# Mutating a minibinder against a cyanobacterial DUF86 protein

The target, a DUF86 domain-containing protein from Cyanophyceae: MSRVNPAIVMAKLAYMKQYLLDLIRFKDISLEDYLNSDNHYVVERLLQLIADVQTDVNRHLIKGLGGVQPRENAETAIVINSLGVIEIGLAQKMSASIGLRNVIVHLYDELNPEIVHGAISKTITDYAQYQRQILNYLDALEKNNDA

The starting design, a 94-residue minibinder: DDDRAFRLARRLFRRFLRHFLRGDSMPFFHAFFSRMHRPSHLDFDDDDAFAEFAFKFAPFVGEVFDEDELREVLDDEDDDDRERLLRYARRDRR

The predicted pose of the binder on its target:
């Protein structure tokens, strides 16, 4: 059966945590300060980077667990839920996060900046859950695979 | 030999990553990790790439972190493995 190397996944998650720590600096920014400064560009980039690491981790896990790669990146979170990696409630939130990333990257002229501002705290909370559930899963794999 | 050194380096690096991810990071983890050459998350796509990075990481660990800090990172290893990893990380630099 295909294998997951927990250390590779953890290295990817470490980049995500660095981006989340940078995002925390904007946790309490007012909507006014967000809109009237260059801060929105930084937040948009961080949300993109965080979601892109998630996609990479999800696809790496799908490959290592012998799952079927979905065509859409947002569906990768649903697939790892079906493989038992994360809970369904979190998977729905993770899929929505990739959806927002797609609007930022591909539909920028249609982007509602108030939605992105509102996503700061939610991203911090939801991705902390993601990291915890992925790490718990990897710990379980190490116990089963340790010699 | 090189195979043993690579195994120890990978395990040591994995423990630092896990410690950082659990939120038990030491004050220098963010600065330390950002001072490593900027590999992207895409650079960790197989075991050989991970092992090479881990092997370059190991000498830096012994220069930056004291024994108490290293023991904290290695706290969840069993005693024999922890002492083996600690000795590897603190290698003589004469």
């Amino acid at each position: 059966m295909s294998r997951v190397n927990p250390a590779i996944v953890m290295a990817k998650l470490a980049y995500m945590k660095q981006y989340l720590l940078d995002l925390i600096r904007f946790k309490d920014i007012s909507l006014e300060d967000y809109l009237n400064s260059d801060n929105h560009y930084v937040v948009e980039r961080l949300l993109q980077l965080i979601a892109d690491v998630q996609t990479d981790v999800n696809r790496h896990l799908i490959k290592g667990l012998g799952g079927v790669q979905p065509r859409e990146n947002a569906e990768t979170a649903i697939v790892i839920n079906s493989l038992g990696v994360i809970e369904i409630g979190l998977a729905q939130k993770m899929s929505a996060s990739i959806g927002l990333r797609n609007v930022i990257v591909h539909l920028y002229d249609e982007l509602n900046p108030e939605i992105v501002h509102g996503a700061i705290s939610k991203t911090i909370t939801d991705y902390a859950q993601y990291q915890r559930q992925i790490l718990n899963y990897l710990d379980a794999l190490e116990k089963n695979n340790d010699a | 030999d090189d195979d043993r050194a690579f195994r120890l380096a990978r395990r040591l690096f994995r423990r630092f990553l896990r410690h950082f991810l659990r939120g038990d990071s030491m004050p220098f983890f963010h600065a330390f990790f950002s001072r490593m050459h900027r590999p992207s998350h895409l650079d960790f796509d197989d075991d050989d790439a991970f092992a090479e990075f881990a092997f370059k990481f190991a000498p830096f660990v012994g220069e930056v972190f004291d024994e108490d800090e290293l023991r904290e990172v290695l706290d969840d290893e069993d005693d024999d493995d922890r002492e083996r990893l600690l000795r590897y990380a603190r290698r003589d630099r004469r």

The site was mostly helical. Target Ala7, Ile8, Met10, Ala11, Leu13, Ala14, Tyr15 and Leu135 offered a nonpolar surface, bordered by Lys12, Lys17, Asp56, Asp139 and Glu142. The binder covered it with three helices and a loop.

All structures and outcomes here are a model's predictions, plausible but untested by experiment. Each step mutated the best design so far, called the reference. Mutated residues always belong to the binder, and the residues they contact belong to the target.

## Step 1: Phe13Leu, Arg14Ile, His37Arg and Phe44Leu

In the first helix, Arg14 lay against target Ala7 and Met10 and formed a salt bridge with Glu142. Loop residue Phe44 touched Ala11, Tyr15 and Lys12, while Phe13 and His37 had no stable partners.

Predicted binding was stronger, and this design became the reference. Ile14 kept the nonpolar contacts and Leu44 kept its predecessor's partners. Binder Arg18 took over the bridge to Glu142, and binder Asp45 paired with target Lys12. These pairings may have helped, but no single mutation could be credited.

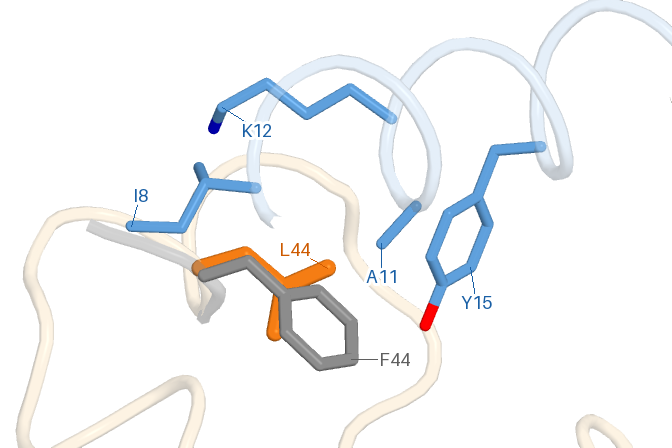
Phe44Leu beside target Ile8, Ala11, Lys12 and Tyr15, with the old side chain gray, the new one orange and target residues blue. Throughout, dashed lines are the polar contacts of just the one model drawn; a bond that most other predictions lack is treated as absent in the text.

## Step 2: Arg10Glu and Ile14Tyr

Both positions lay in the first helix, where Arg10 grazed target Asn5 and Ala7, and Ile14 rested on Ala7 and Met10.

The pair came out ahead in the prediction and was carried forward. Glu10 hydrogen-bonded to Asn5, Tyr14 spread across Pro6, Met10 and Glu142, and binder Arg11 replaced Arg18 as Glu142's partner. The hydrogen bond, the broader ring or both could have been responsible.

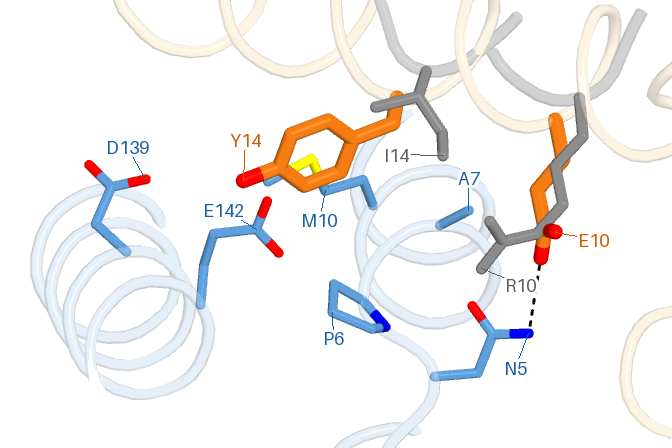
Ile14Tyr and Arg10Glu with target Asn5, Pro6, Ala7, Met10, Asp139 and Glu142.

## Step 3: Asp1Ser, Leu17Ala, Ser25Asp and Phe33Ala

Leu17, in the first helix, covered target Met10 and Ala11, and Phe33, in the second, covered Ala14 and Gln18. Loop residues Asp1 and Ser25 made no lasting contact.

The modelled interaction got weaker, so the reference stayed. Ala17 reached only Met10, and Ala33 hardly met Gln18. Lost nonpolar packing was a plausible cause, though this step could not say which mutation mattered.

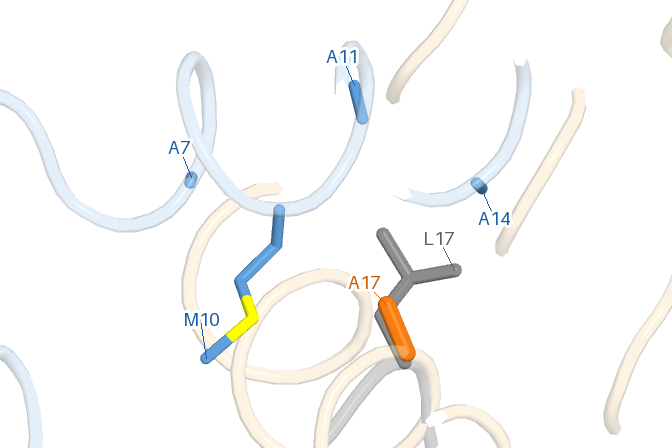
Leu17Ala near target Ala7, Met10, Ala11 and Ala14.

## Step 4: Leu21Arg

Leu21 projected from the first helix into a patch formed by target Met10, Leu13, Lys17 and Leu135.

Predicted affinity was far lower, and the mutation was dropped. Arg21 hydrogen-bonded to Gln131 but left Leu13 and Lys17, while binder Arg22 lost its hold on Leu135. A positive charge probably suited this greasy patch poorly, especially beside a lysine.

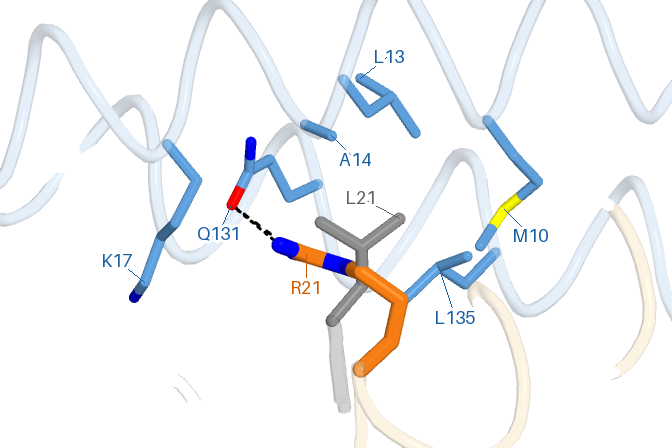
Leu21Arg among target Met10, Leu13, Lys17, Gln131 and Leu135.

## Step 5: Phe33Arg and Pro39His

Phe33 sat against target Ala14 and Gln18, and the backbone of loop residue Pro39 hydrogen-bonded to Tyr15.

This variant was predicted to bind worse and was set aside. Arg33 shifted to Tyr15, His39 had no steady partner, and binder Asp45 lost its hydrogen bond to target His60. Replacing the rigid proline may have loosened the loop, although the arginine could also have contributed.

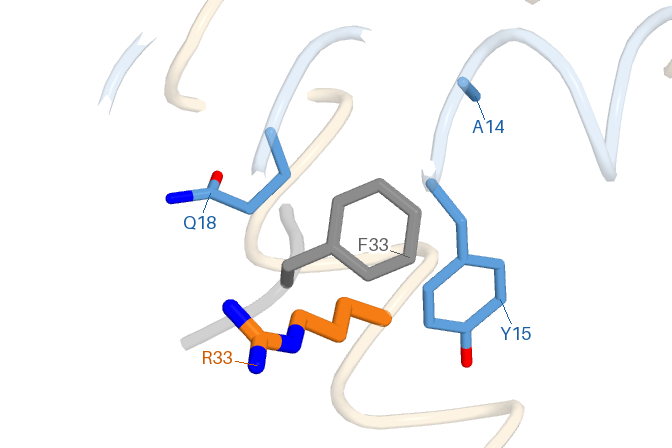
Phe33Arg with target Ala14, Tyr15 and Gln18.

## Step 6: Glu10Leu and Arg38Asp

Glu10 held the hydrogen bond to target Asn5, while Arg38, in the loop, only brushed Tyr19.

The design came out behind in the prediction and was not kept. Leu10 leaned on Ala7, and Asp38 made no stable contact. Leucine's side chain cannot hydrogen-bond to Asn5, which may explain the result, but the charge reversal at 38 could not be ruled out.

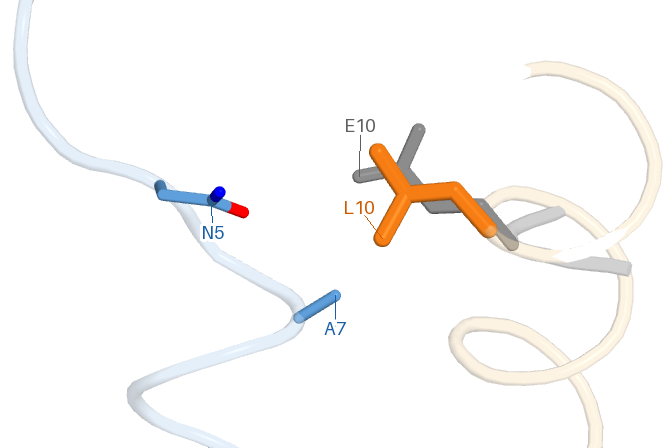
Glu10Leu beside target Asn5 and Ala7.

## Step 7: Arg22Leu and Leu44Phe

Arg22, in the first helix, lay on target Leu135, hydrogen-bonded to its backbone and to Asn136, and bridged to Asp139. Leu44 touched Ala11, Lys12 and Tyr15.

Predicted binding was weaker, leaving the reference in place. Leu22 retained only the packing on Leu135, and Phe44 no longer lay against Lys12. Binder Tyr14 gained hydrogen bonds to Asp139, but these apparently did not make up for arginine's polar network or the change at 44.

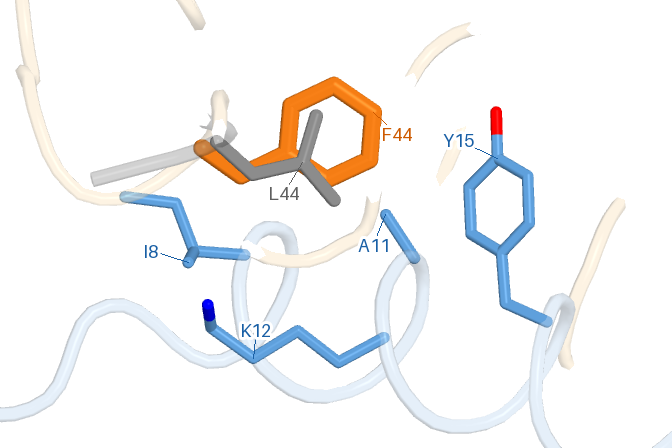
Leu44Phe near target Ile8, Ala11, Lys12 and Tyr15.

## Step 8: Leu17Met

Leu17 lay over target Met10 and Ala11.

Predicted affinity was essentially unchanged, and leucine was retained. Met17 kept Met10 and exchanged Ala11 for Ala14, suggesting that either medium-sized hydrophobic side chain could cover this shallow surface.

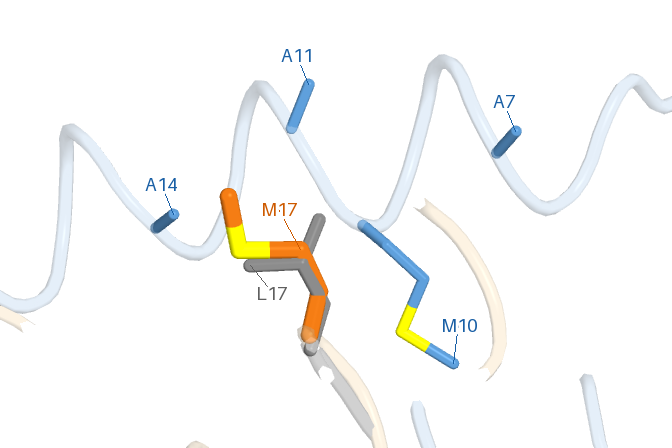
Leu17Met with target Ala7, Met10, Ala11 and Ala14.

## Step 9: Arg11Glu, Arg18Leu, Leu21Phe and Phe53Met

Arg11 bridged to target Glu142, and Arg18 bridged to Asp139 while touching Met10. Leu21 filled its nonpolar patch, and Phe53, in the third helix, rested on Ala11.

The modelled interaction got much weaker, and all four were discarded. Both salt bridges vanished, and Leu18 and Met53 made only glancing contacts. Phe21 kept leucine's partners and added Gln131, but binder Arg22 lost Leu135 and Asn136. Removing positive charge opposite an acidic edge was a likely cause, perhaps compounded by crowding at 21.

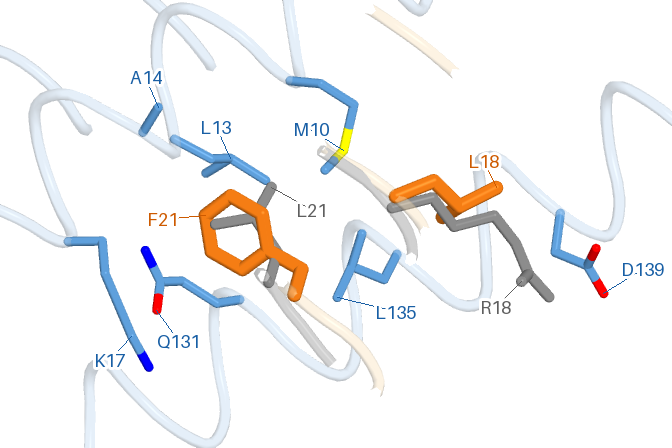
Leu21Phe and Arg18Leu with target Met10, Leu13, Lys17, Leu135 and Asp139.

## Step 10: His41Asp

Loop residue His41 touched target Tyr15, Val53 and Asp56, hydrogen-bonding to Asp56 and, through the backbone, to Lys12.

The mutant was predicted to bind worse and was not adopted. Asp41 held none of these contacts, probably because its carboxylate was repelled by Asp56.

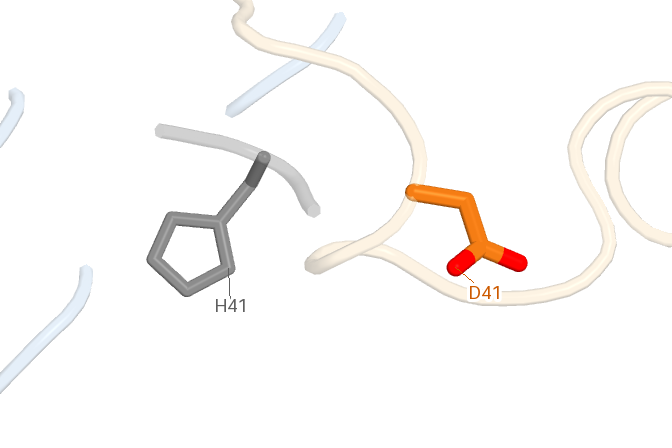
His41Asp with the old binder laid onto the new pose, and no target residue near enough to draw.

## Step 11: Arg11Ala and Pro39Tyr

Arg11 supplied the salt bridge to target Glu142, and Pro39 the backbone hydrogen bond to Tyr15.

In the prediction this pair came out behind, so the reference stood. Neither new residue engaged the target steadily. Binder Met36 picked up the bond to Tyr15, but binder Glu10 and Leu44 lost contacts. The missing bridge, an altered loop or both may have been to blame.

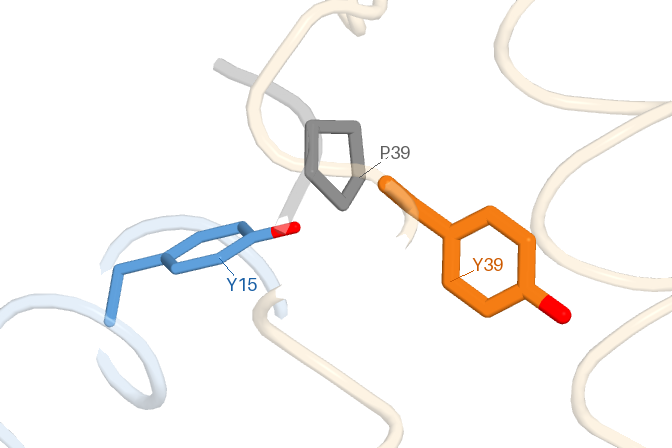
Pro39Tyr and target Tyr15.

## Step 12: His41Asp and Phe50Leu

The aspartate returned, again replacing the histidine that bonded to target Asp56 and Lys12. Phe50, in the third helix, covered Ala7 and Ile8.

Predicted affinity was lower, and neither mutation was kept. Leu50 preserved both contacts, but Asp41 again disengaged and binder Asp45 lost its bridge to Lys12. Since His41Asp had been unfavorable alone, this said little about Leu50.

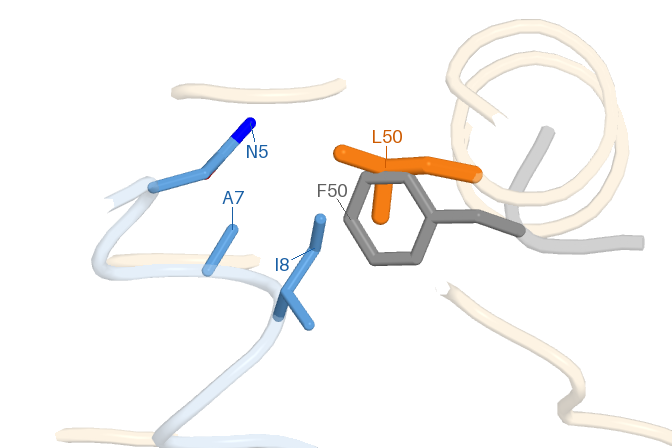
Phe50Leu near target Asn5, Ala7 and Ile8.

## Step 13: Arg38Glu and Phe50Leu

Here the mutation of Phe50, over target Ala7 and Ile8, was paired with a charge reversal at Arg38, which skimmed Tyr19.

The modelled interaction weakened, and the reference was unchanged. Glu38 lay against Tyr15, Leu50 reached only Ile8, and the bridge from binder Asp45 to Lys12 disappeared again. Reduced coverage at 50 or added negative charge in the loop could have accounted for it.

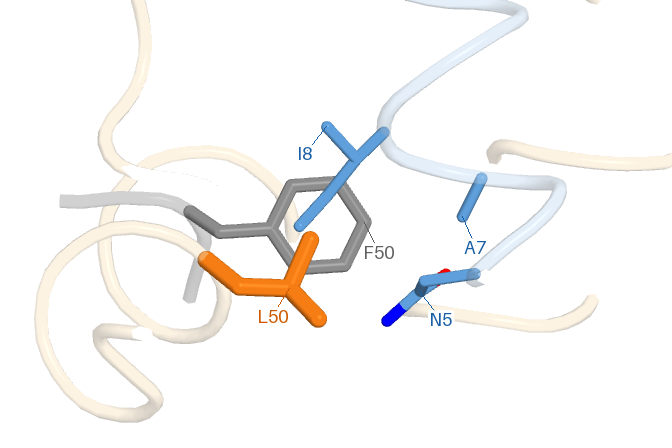
Phe50Leu with target Asn5, Ala7 and Ile8.

## Step 14: Arg11Lys and Ser40Met

Arg11 paired with target Glu142, while loop residue Ser40 made only slight contact with Tyr15.

Predicted binding was far weaker, and the pair was rejected. The model could not place the binder reliably, so no contacts explained the result. Lysine preserved the charge, which might point to methionine's bulk, but neither mutation was tested alone.

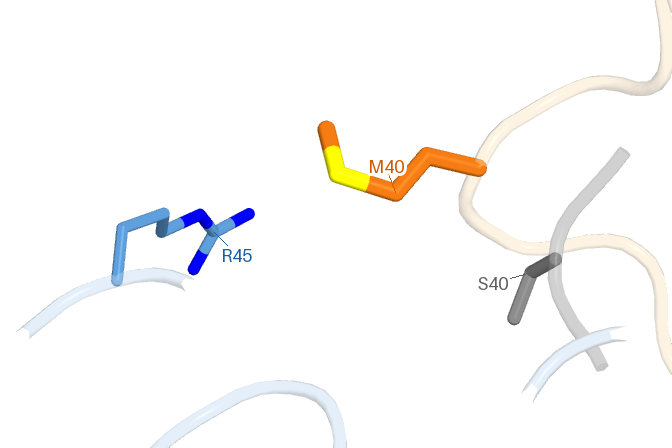
Ser40Met with target Arg45.

## Step 15: Phe33Ala

This time Phe33, lying against target Ala14 and Gln18, was shortened with no other change.

The design was predicted to bind better and became the reference. Ala33 still touched Gln18. Binder Leu17 now reached Ala14, and Tyr15 gained packing from binder Phe32 and a hydrogen bond from the backbone of binder Met36. Removing the ring may have let its neighbors settle closer. In hindsight, step 3 probably suffered from its other mutations, most plausibly Leu17Ala.

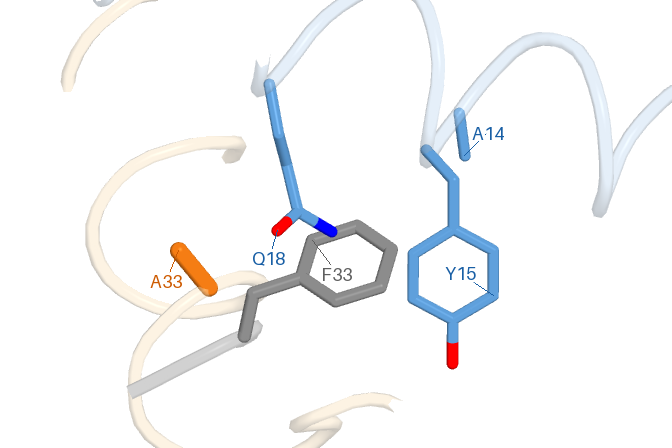
Phe33Ala beside target Ala14, Tyr15 and Gln18.

## The final design

The best design overall came from step 15: DDDRAFRLAERLLYRFLRHFLRGDSMPFFHAFASRMRRPSHLDLDDDDAFAEFAFKFAPFVGEVFDEDELREVLDDEDDDDRERLLRYARRDRR

It carried Arg10Glu, Phe13Leu, Arg14Tyr, Phe33Ala, His37Arg and Phe44Leu. Its predicted binding was far stronger than the starting design's, and its interface was modelled with confidence.

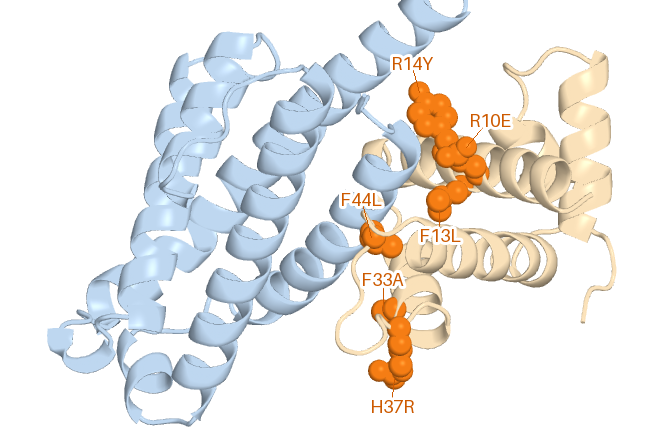
The final complex, with the target pale blue, the binder pale orange and side chains that differ from the start as orange spheres.

## What this target wants from a binder

The predictions favored a hydrophobic center: binder Tyr14, leucine or methionine at 17, and Leu21 around target Met10. Binder Phe29, Phe32, Leu44, Phe50 and Phe53 covered the surface from target Ala7 to Leu21, while position 33 did best with a small alanine.

At the edges, the favored designs set binder Arg11, Arg18 and Arg22 against target Glu142 and Asp139, binder Glu10 against Asn5, and binder Asp45 against Lys12 and His60.

The clearest things to avoid were arginine at binder position 21 and aspartate at 41, although His41 itself made no steady contact in the final model. Designs that replaced any of those three arginines, Arg38 or Pro39 also fell behind in the predictions, but always with other mutations present, so those preferences were less certain.